# Mutational analysis of a minibinder against a Halomonas radical SAM protein

The target is a radical SAM core domain-containing protein from Halomonas, possibly a single domain of it.

Target sequence: MLEAVVFSGGEPTVNAGLPAAAKEVKALGFKVGLHTAGPYPDRLTQLLPHLDWVGLDVKGRGQEFDRICGRSGIWQRHARSLGILLDSGLNFECRTTIHWKDFQLADVERLALTLADCGVRHYALQVARSEQCLDASHAQPVTHAPSTARLNALVKRLEPHFSRLELRH

Starting minibinder: PPDDERRVLVFDASNGRIYLYRVRRFFDGDSFADASSRIGDAELLLEIRLSVDDDDDDDDSEESLYLQLFAVLRELQR

Computed backbone of the complex, before any changes:
Amino acid sequence: MLEAVVFSGGEPTVNAGLPAAAKEVKALGFKVGLHTAGPYPDRLTQLLPHLDWVGLDVKGRGQEFDRICGRSGIWQRHARSLGILLDSGLNFECRTTIHWKDFQLADVERLALTLADCGVRHYALQVARSEQCLDASHAQPVTHAPSTARLNALVKRLEPHFSRLELRH
Amino acid sequence: PPDDERRVLVFDASNGRIYLYRVRRFFDGDSFADASSRIGDAELLLEIRLSVDDDDDDDDSEESLYLQLFAVLRELQR
Repeated sequence: MLEAVVFSGGEPTVNAGLPAAAKEVKALGFKVGLHTAGPYPDRLTQLLPHLDWVGLDVKGRGQEFDRICGRSGIWQRHARSLGILLDSGLNFECRTTIHWKDFQLADVERLALTLADCGVRHYALQVARSEQCLDASHAQPVTHAPSTARLNALVKRLEPHFSRLELRH
Repeated sequence: PPDDERRVLVFDASNGRIYLYRVRRFFDGDSFADASSRIGDAELLLEIRLSVDDDDDDDDSEESLYLQLFAVLRELQR
């Protein structure tokens, strides 16, 4: 039996019809999840009554987040969205996709500890699949990639700061 | 064999696609939310490419995709 519908893809909150669609899915008897980067905190607030779970994509802190996303002001909206989720009581997980061209291990640690300090309980790190390729199919090797042992050691150090921390490949 | 495997549908309006996953793992507390967050670890059962009319504006295209989603959901409840 189908238990849940997750609105995902690019950025679902760009769709003005999303709140009505989420409401209809709940009326049909399904749980509703949302994947979002949180660029529209006011729209997220409107959606909250219709959501059961959120996966919040987190790419960086403050100005670093804007640089990675290529847009100014996004981190402020993202921070507001995180605050909305933290205050809501809704179950959510923060998730960061790691591209080693953009991140060193120290950057991952700083971001994770910042999220923990904000009160984030569930965090997931996803290593981008392109970073896992070492052959000529990408034409360029990844020069910053840490050893598996160093990455696992970092994850082990971070685990006590969260109720749940996952490393996803 | 356990019959309590969970199923999650992922709707991607940006690509006009629906993915139906089987998620076999439960976690204490909020297993449904964990299943949603772990779709990459799930077994893909079905992928549906929804119809998009190239002549529709954004509002008509969005409404059409949601109506198709609802039709799929009703069929899965049968």

All structures and binding effects described here come from prediction rather than measurement.

## Step 1: S36I and D41Q

S36, in the binder's first helix, rests against target W53, while loop residue D41 has no persistent contact. With S36I and D41Q, predicted binding is stronger, and this design becomes the reference against which further mutations are made and compared. I36 reaches target V6 as well as W53, whereas Q41 only grazes E166 and R168. Isoleucine plausibly suits this hydrophobic patch better than serine, although neither mutation is tested alone.

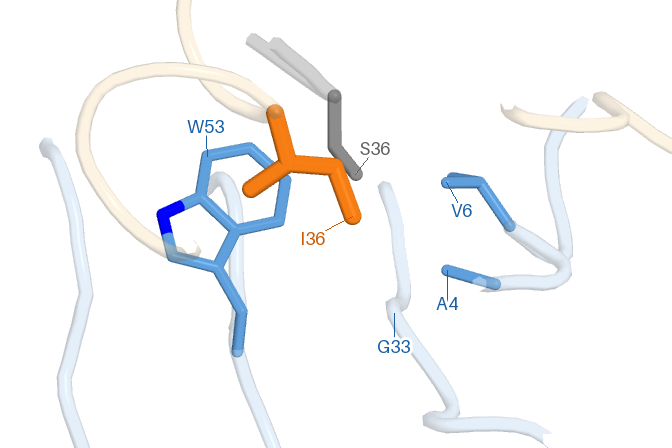
S36I beside target V6 and W53, with the old side chain gray, the new one orange and target residues blue. Dashes in these pictures mark polar contacts in a single prediction; the text counts only contacts that most of the models share.

## Step 2: Y66P and F70R

In the binder's second helix, Y66 covers target F7, G17 and A21, and F70 meets A21, E24 and V25. The pair Y66P and F70R is disfavored by the calculation and is dropped. P66 makes no lasting contact, and R70 has only a salt bridge to target E24. That bridge probably cannot repay the lost aromatic packing, and proline may also distort the helix.

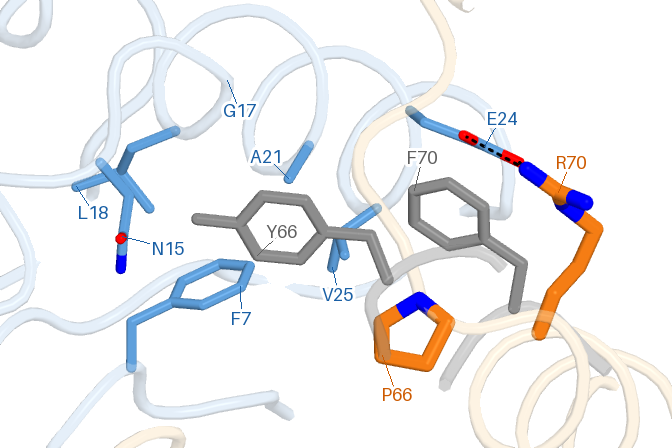
Y66P and F70R near target F7, A21, E24 and V25.

## Step 3: L9A and E62M

L9, on the binder's first strand, touches target L2 and V5 and forms backbone hydrogen bonds with A4 and V6. E62, in the second helix, lies against target N15. After L9A and E62M, predicted binding is about the same, so the reference stands. A9 loses V5 but keeps L2 and the backbone bonds, and M62 still meets N15. Strand pairing may matter more at position 9 than side-chain size.

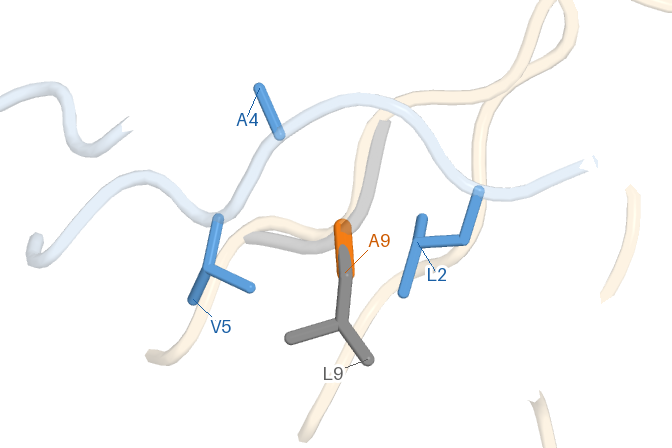
L9A beside target L2, A4 and V5.

## Step 4: F11D and D12I

Further along that strand, F11 contacts target F7 and pairs through its backbone with V6 and S8, while D12 touches G9. With F11D and D12I, the modelled interaction gets much weaker, and both are discarded. No reliable binding arrangement emerges, so new contacts cannot be described. Placing a carboxylate beside target F7 is a likely cost, but D12I may contribute.

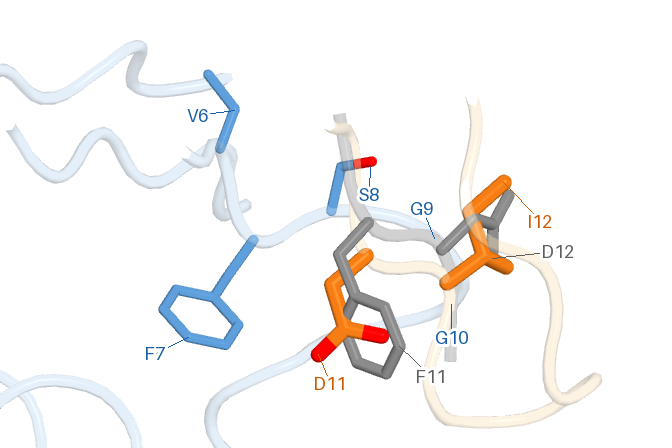
F11D and D12I near target V6, F7, S8 and G9.

## Step 5: P1I and S37W

The binder's terminal P1 has no regular partner. S37, in the first helix, touches target W53 and hydrogen-bonds to R164 and, through the backbone, R168. P1I with S37W comes out level in the prediction and is not kept. I1 remains free, while W37 spreads across target A4, V6, K31, V32, G33, D52 and W53. The hydrogen bonds disappear and binder F32 loses target A4 and K31, so the tryptophan may simply trade one set of contacts for another.

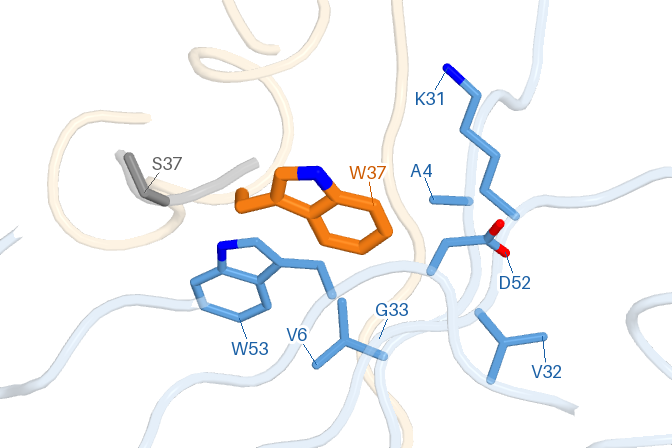
S37W among target A4, V6, K31, D52 and W53.

## Step 6: E5D and Y66H

Binder E5 pairs through its backbone with target M1, and Y66 spans F7, G17 and A21. The predicted effect of E5D and Y66H is neutral, leaving the reference in place. D5 only brushes M1, and H66 retains A21 alone. A smaller ring therefore seems sufficient at position 66, at least while binder F70 is present.

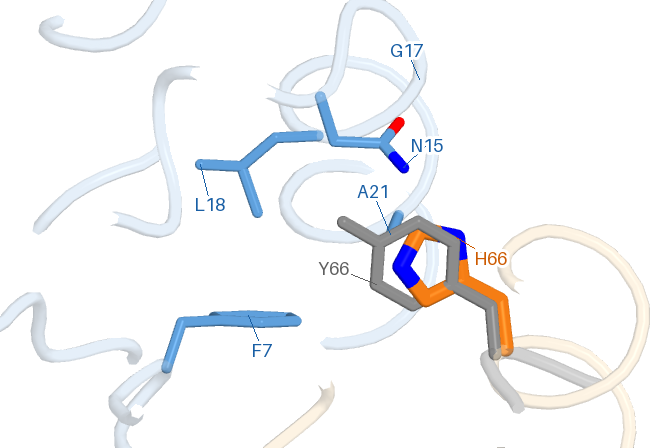
Y66H near target F7, G17 and A21.

## Step 7: E5Q and E62A

E5Q and E62A remove the charges from the binder residues facing target M1 and N15, respectively. The calculation shows no clear preference, and neither is retained. Q5 preserves the backbone bond and A62 still touches N15, suggesting that neither contact needs a carboxylate.

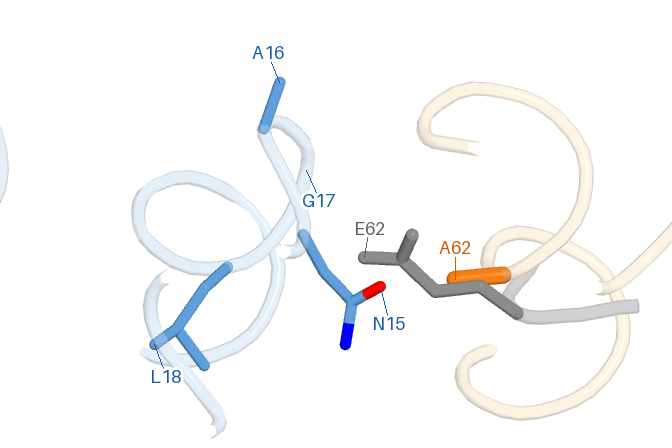
E62A beside target N15 and G17.

## Step 8: D34T and E62M

D34, in the binder's first helix, forms a salt bridge with target R164, and E62 adjoins N15. Combining D34T with E62M leaves predicted binding essentially unchanged, and the reference stays. T34 hydrogen-bonds to R164, while M62 maintains the N15 contact. A neutral hydroxyl can apparently stand in for the charge at position 34.

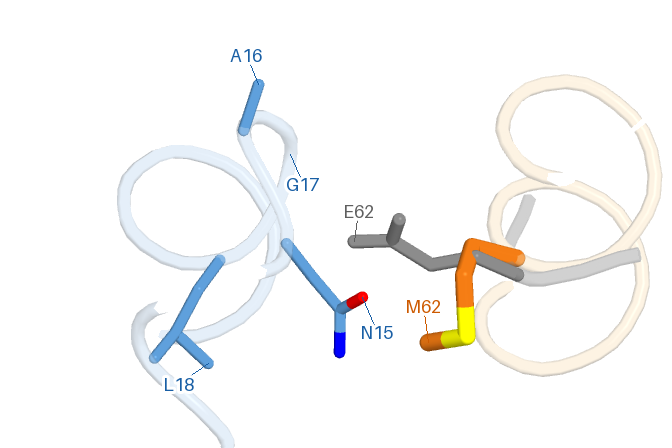
E62M beside target N15, A16 and G17.

## Step 9: D12N and F32L

Binder D12 touches target G9, while F32, in the first helix, lies against A4, K31 and D52. D12N with F32L comes out neither ahead nor behind in the prediction and is set aside. N12 adds target S8, and L32 exchanges D52 for E3. Both mutations are conservative, which may explain the tolerance.

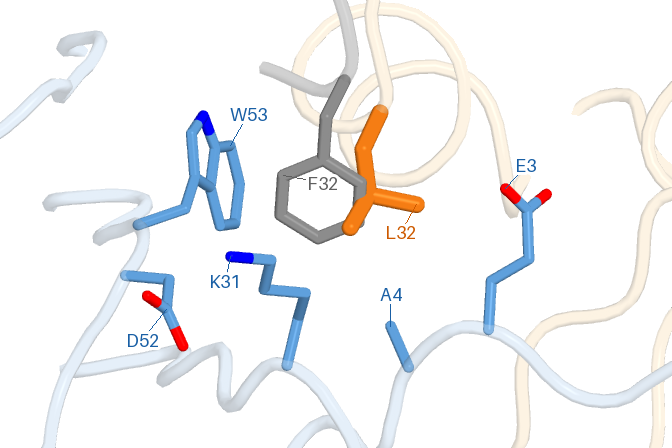
F32L near target E3, A4, K31 and D52.

## Step 10: I39L and E62P

The binder's loop residue I39 only skims target V6, and E62 contacts N15. With I39L and E62P, the modelled interaction holds roughly steady, so the reference is unaltered. L39 makes marginal contact with target V6 and H35, and P62 still meets N15. Proline is perhaps tolerated because position 62 lies near the start of its helix.

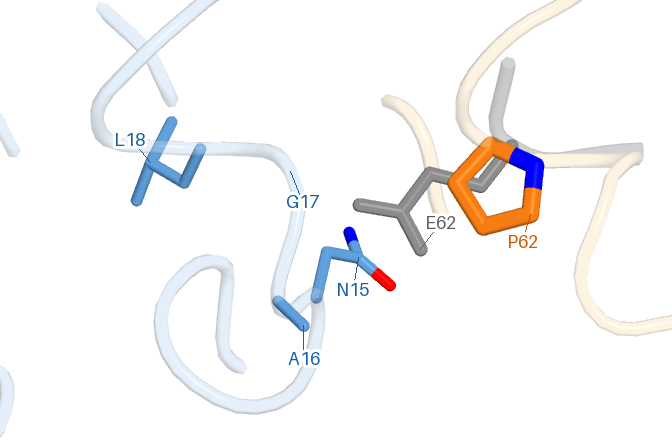
E62P near target N15 and G17.

## Step 11: E5R and E62D

E5R reverses the charge of the binder residue paired with target M1, and E62D shortens the side chain next to N15. Predicted binding shows little change, and the mutations are not carried forward. R5 scarcely reaches M1, while D62 gains a hydrogen bond to N15. Both sites probably contribute little through their side chains.

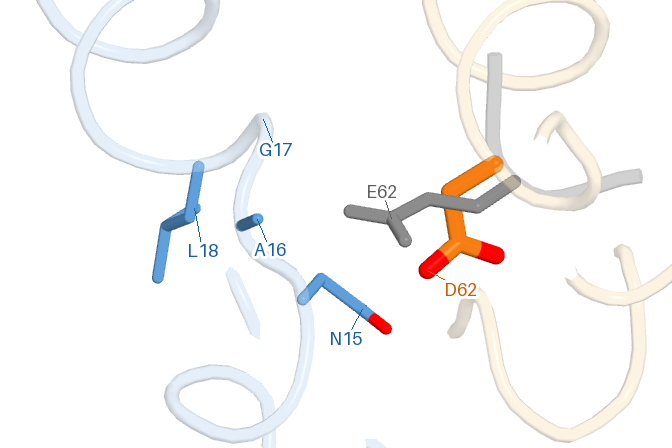
E62D beside target N15 and A16.

## Step 12: Q41S and L69S

Binder Q41 lightly contacts target E166 and R168, while L69, in the second helix, sits against F7. The predicted effect of Q41S and L69S is strongly negative, and the pair is rejected. The model yields no dependable placement of the binder. Losing leucine's hydrophobic contact with target F7 is the likelier cause, given how peripheral Q41 is, but the two mutations are not separated.

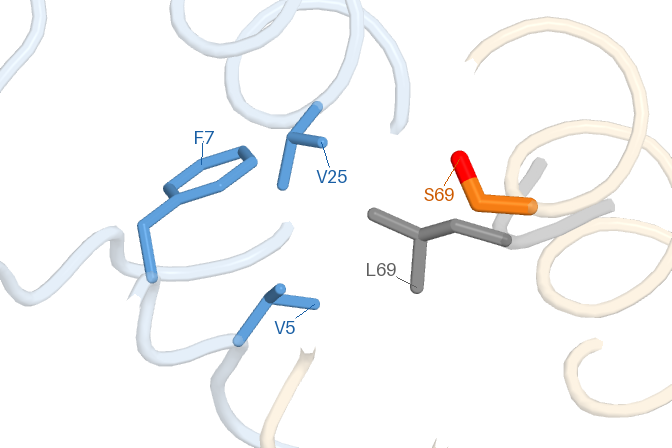
L69S near target V5, F7 and V25.

## Step 13: R6A and E62M

R6, on the binder's first strand, lies against target E3 and forms a salt bridge with it, while E62 touches N15. R6A with E62M is neither favored nor disfavored by the calculation, so the reference persists. M62 keeps the N15 contact, and A6 largely lets go of E3. Binder R25 now forms a salt bridge with E3, possibly compensating.

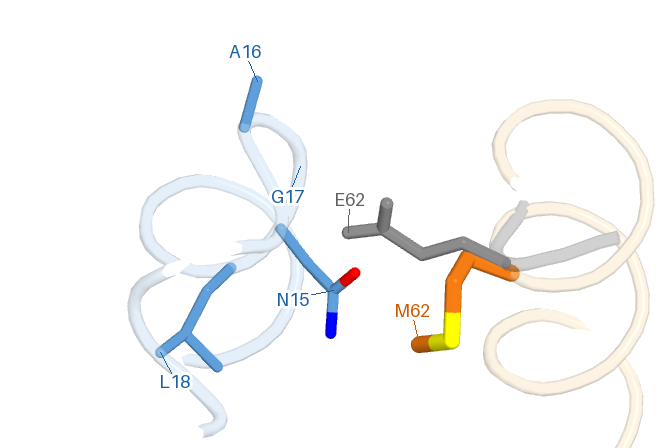
E62M next to target N15 and L18.

## Step 14: R6A and V8F

Here R6A, at the salt bridge to target E3, is paired with V8F, at a binder strand position that touches A4. The design comes out ahead in the prediction and becomes the new reference. F8 contacts both E3 and A4, while A6 hardly meets E3. Binder R25 again bridges to E3, F32 also reaches it, and Q41 settles against target R168, although binder R38 loses its bridge to E166. Since R6A brings no predicted gain alongside E62M, the larger ring at position 8 is the likelier source, though it is never tested alone.

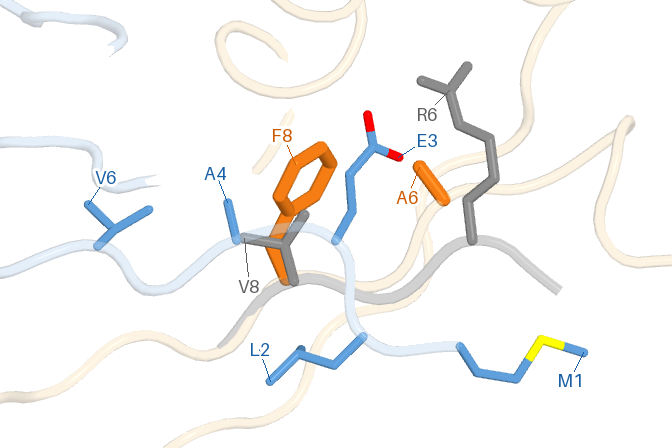
V8F and R6A beside target L2, E3 and A4.

## Step 15: G40E and E62M

The binder's loop residue G40 has no consistent contact, and E62 still lies against target N15. With G40E and E62M, predicted binding matches that of the new reference, and neither is adopted. M62 keeps its contact, and E40 forms a salt bridge with target R95. The contacts do not explain why this adds no benefit.

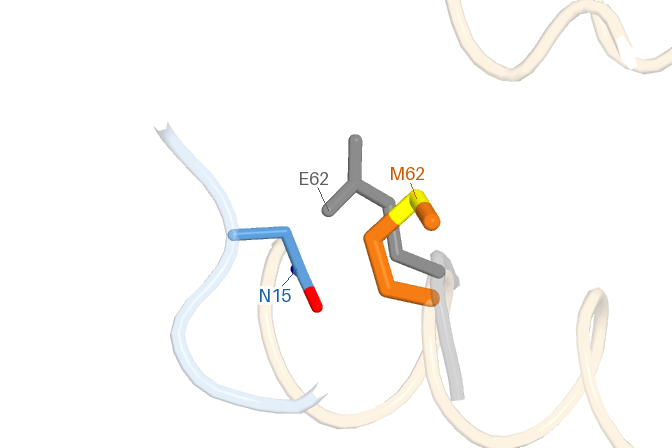
E62M beside target N15.

## The final design and the target's preferences

The best design is that of step 14. It carries R6A, V8F, S36I and D41Q, has a confidently modelled interface, and is predicted to bind more strongly than the starting design.

Final sequence: PPDDEARFLVFDASNGRIYLYRVRRFFDGDSFADAISRIGQAELLLEIRLSVDDDDDDDDSEESLYLQLFAVLRELQR

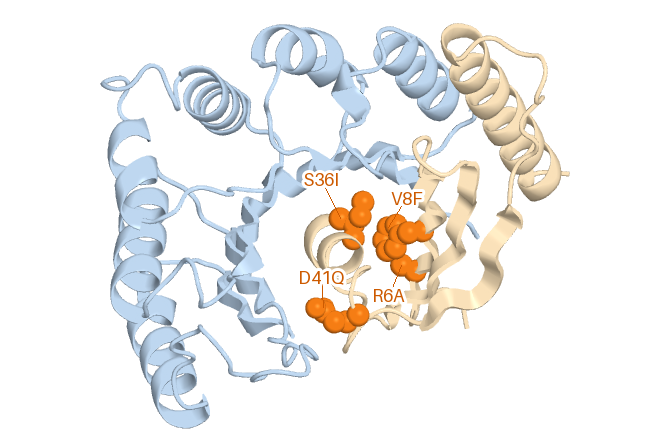
The final complex, with the target pale blue, the binder pale orange and side chains that differ from the start as orange spheres.

The predictions favor a binder whose strand pairs with target E3 to S8 through positions 7, 9 and 11, with hydrophobic side chains on either side. On one side, the favored designs place phenylalanine at position 8 against target E3 and A4, and isoleucine at 36 against V6 and W53. On the other, binder F11, Y66 and L69 surround target F7, while F70 and the unmutated L73 cover the neighboring target helix.

Binder positions 5 and 62 accept varied side chains, and the calculation tolerates alanine at 9, leucine at 32, threonine at 34 and histidine at 66. Added contacts at 37 and 40 bring no predicted gain. The changes to avoid appear to be charged or small polar residues at 11 and 69, and the combined loss of the rings at 66 and 70, although each of these inferences rests on a double mutation.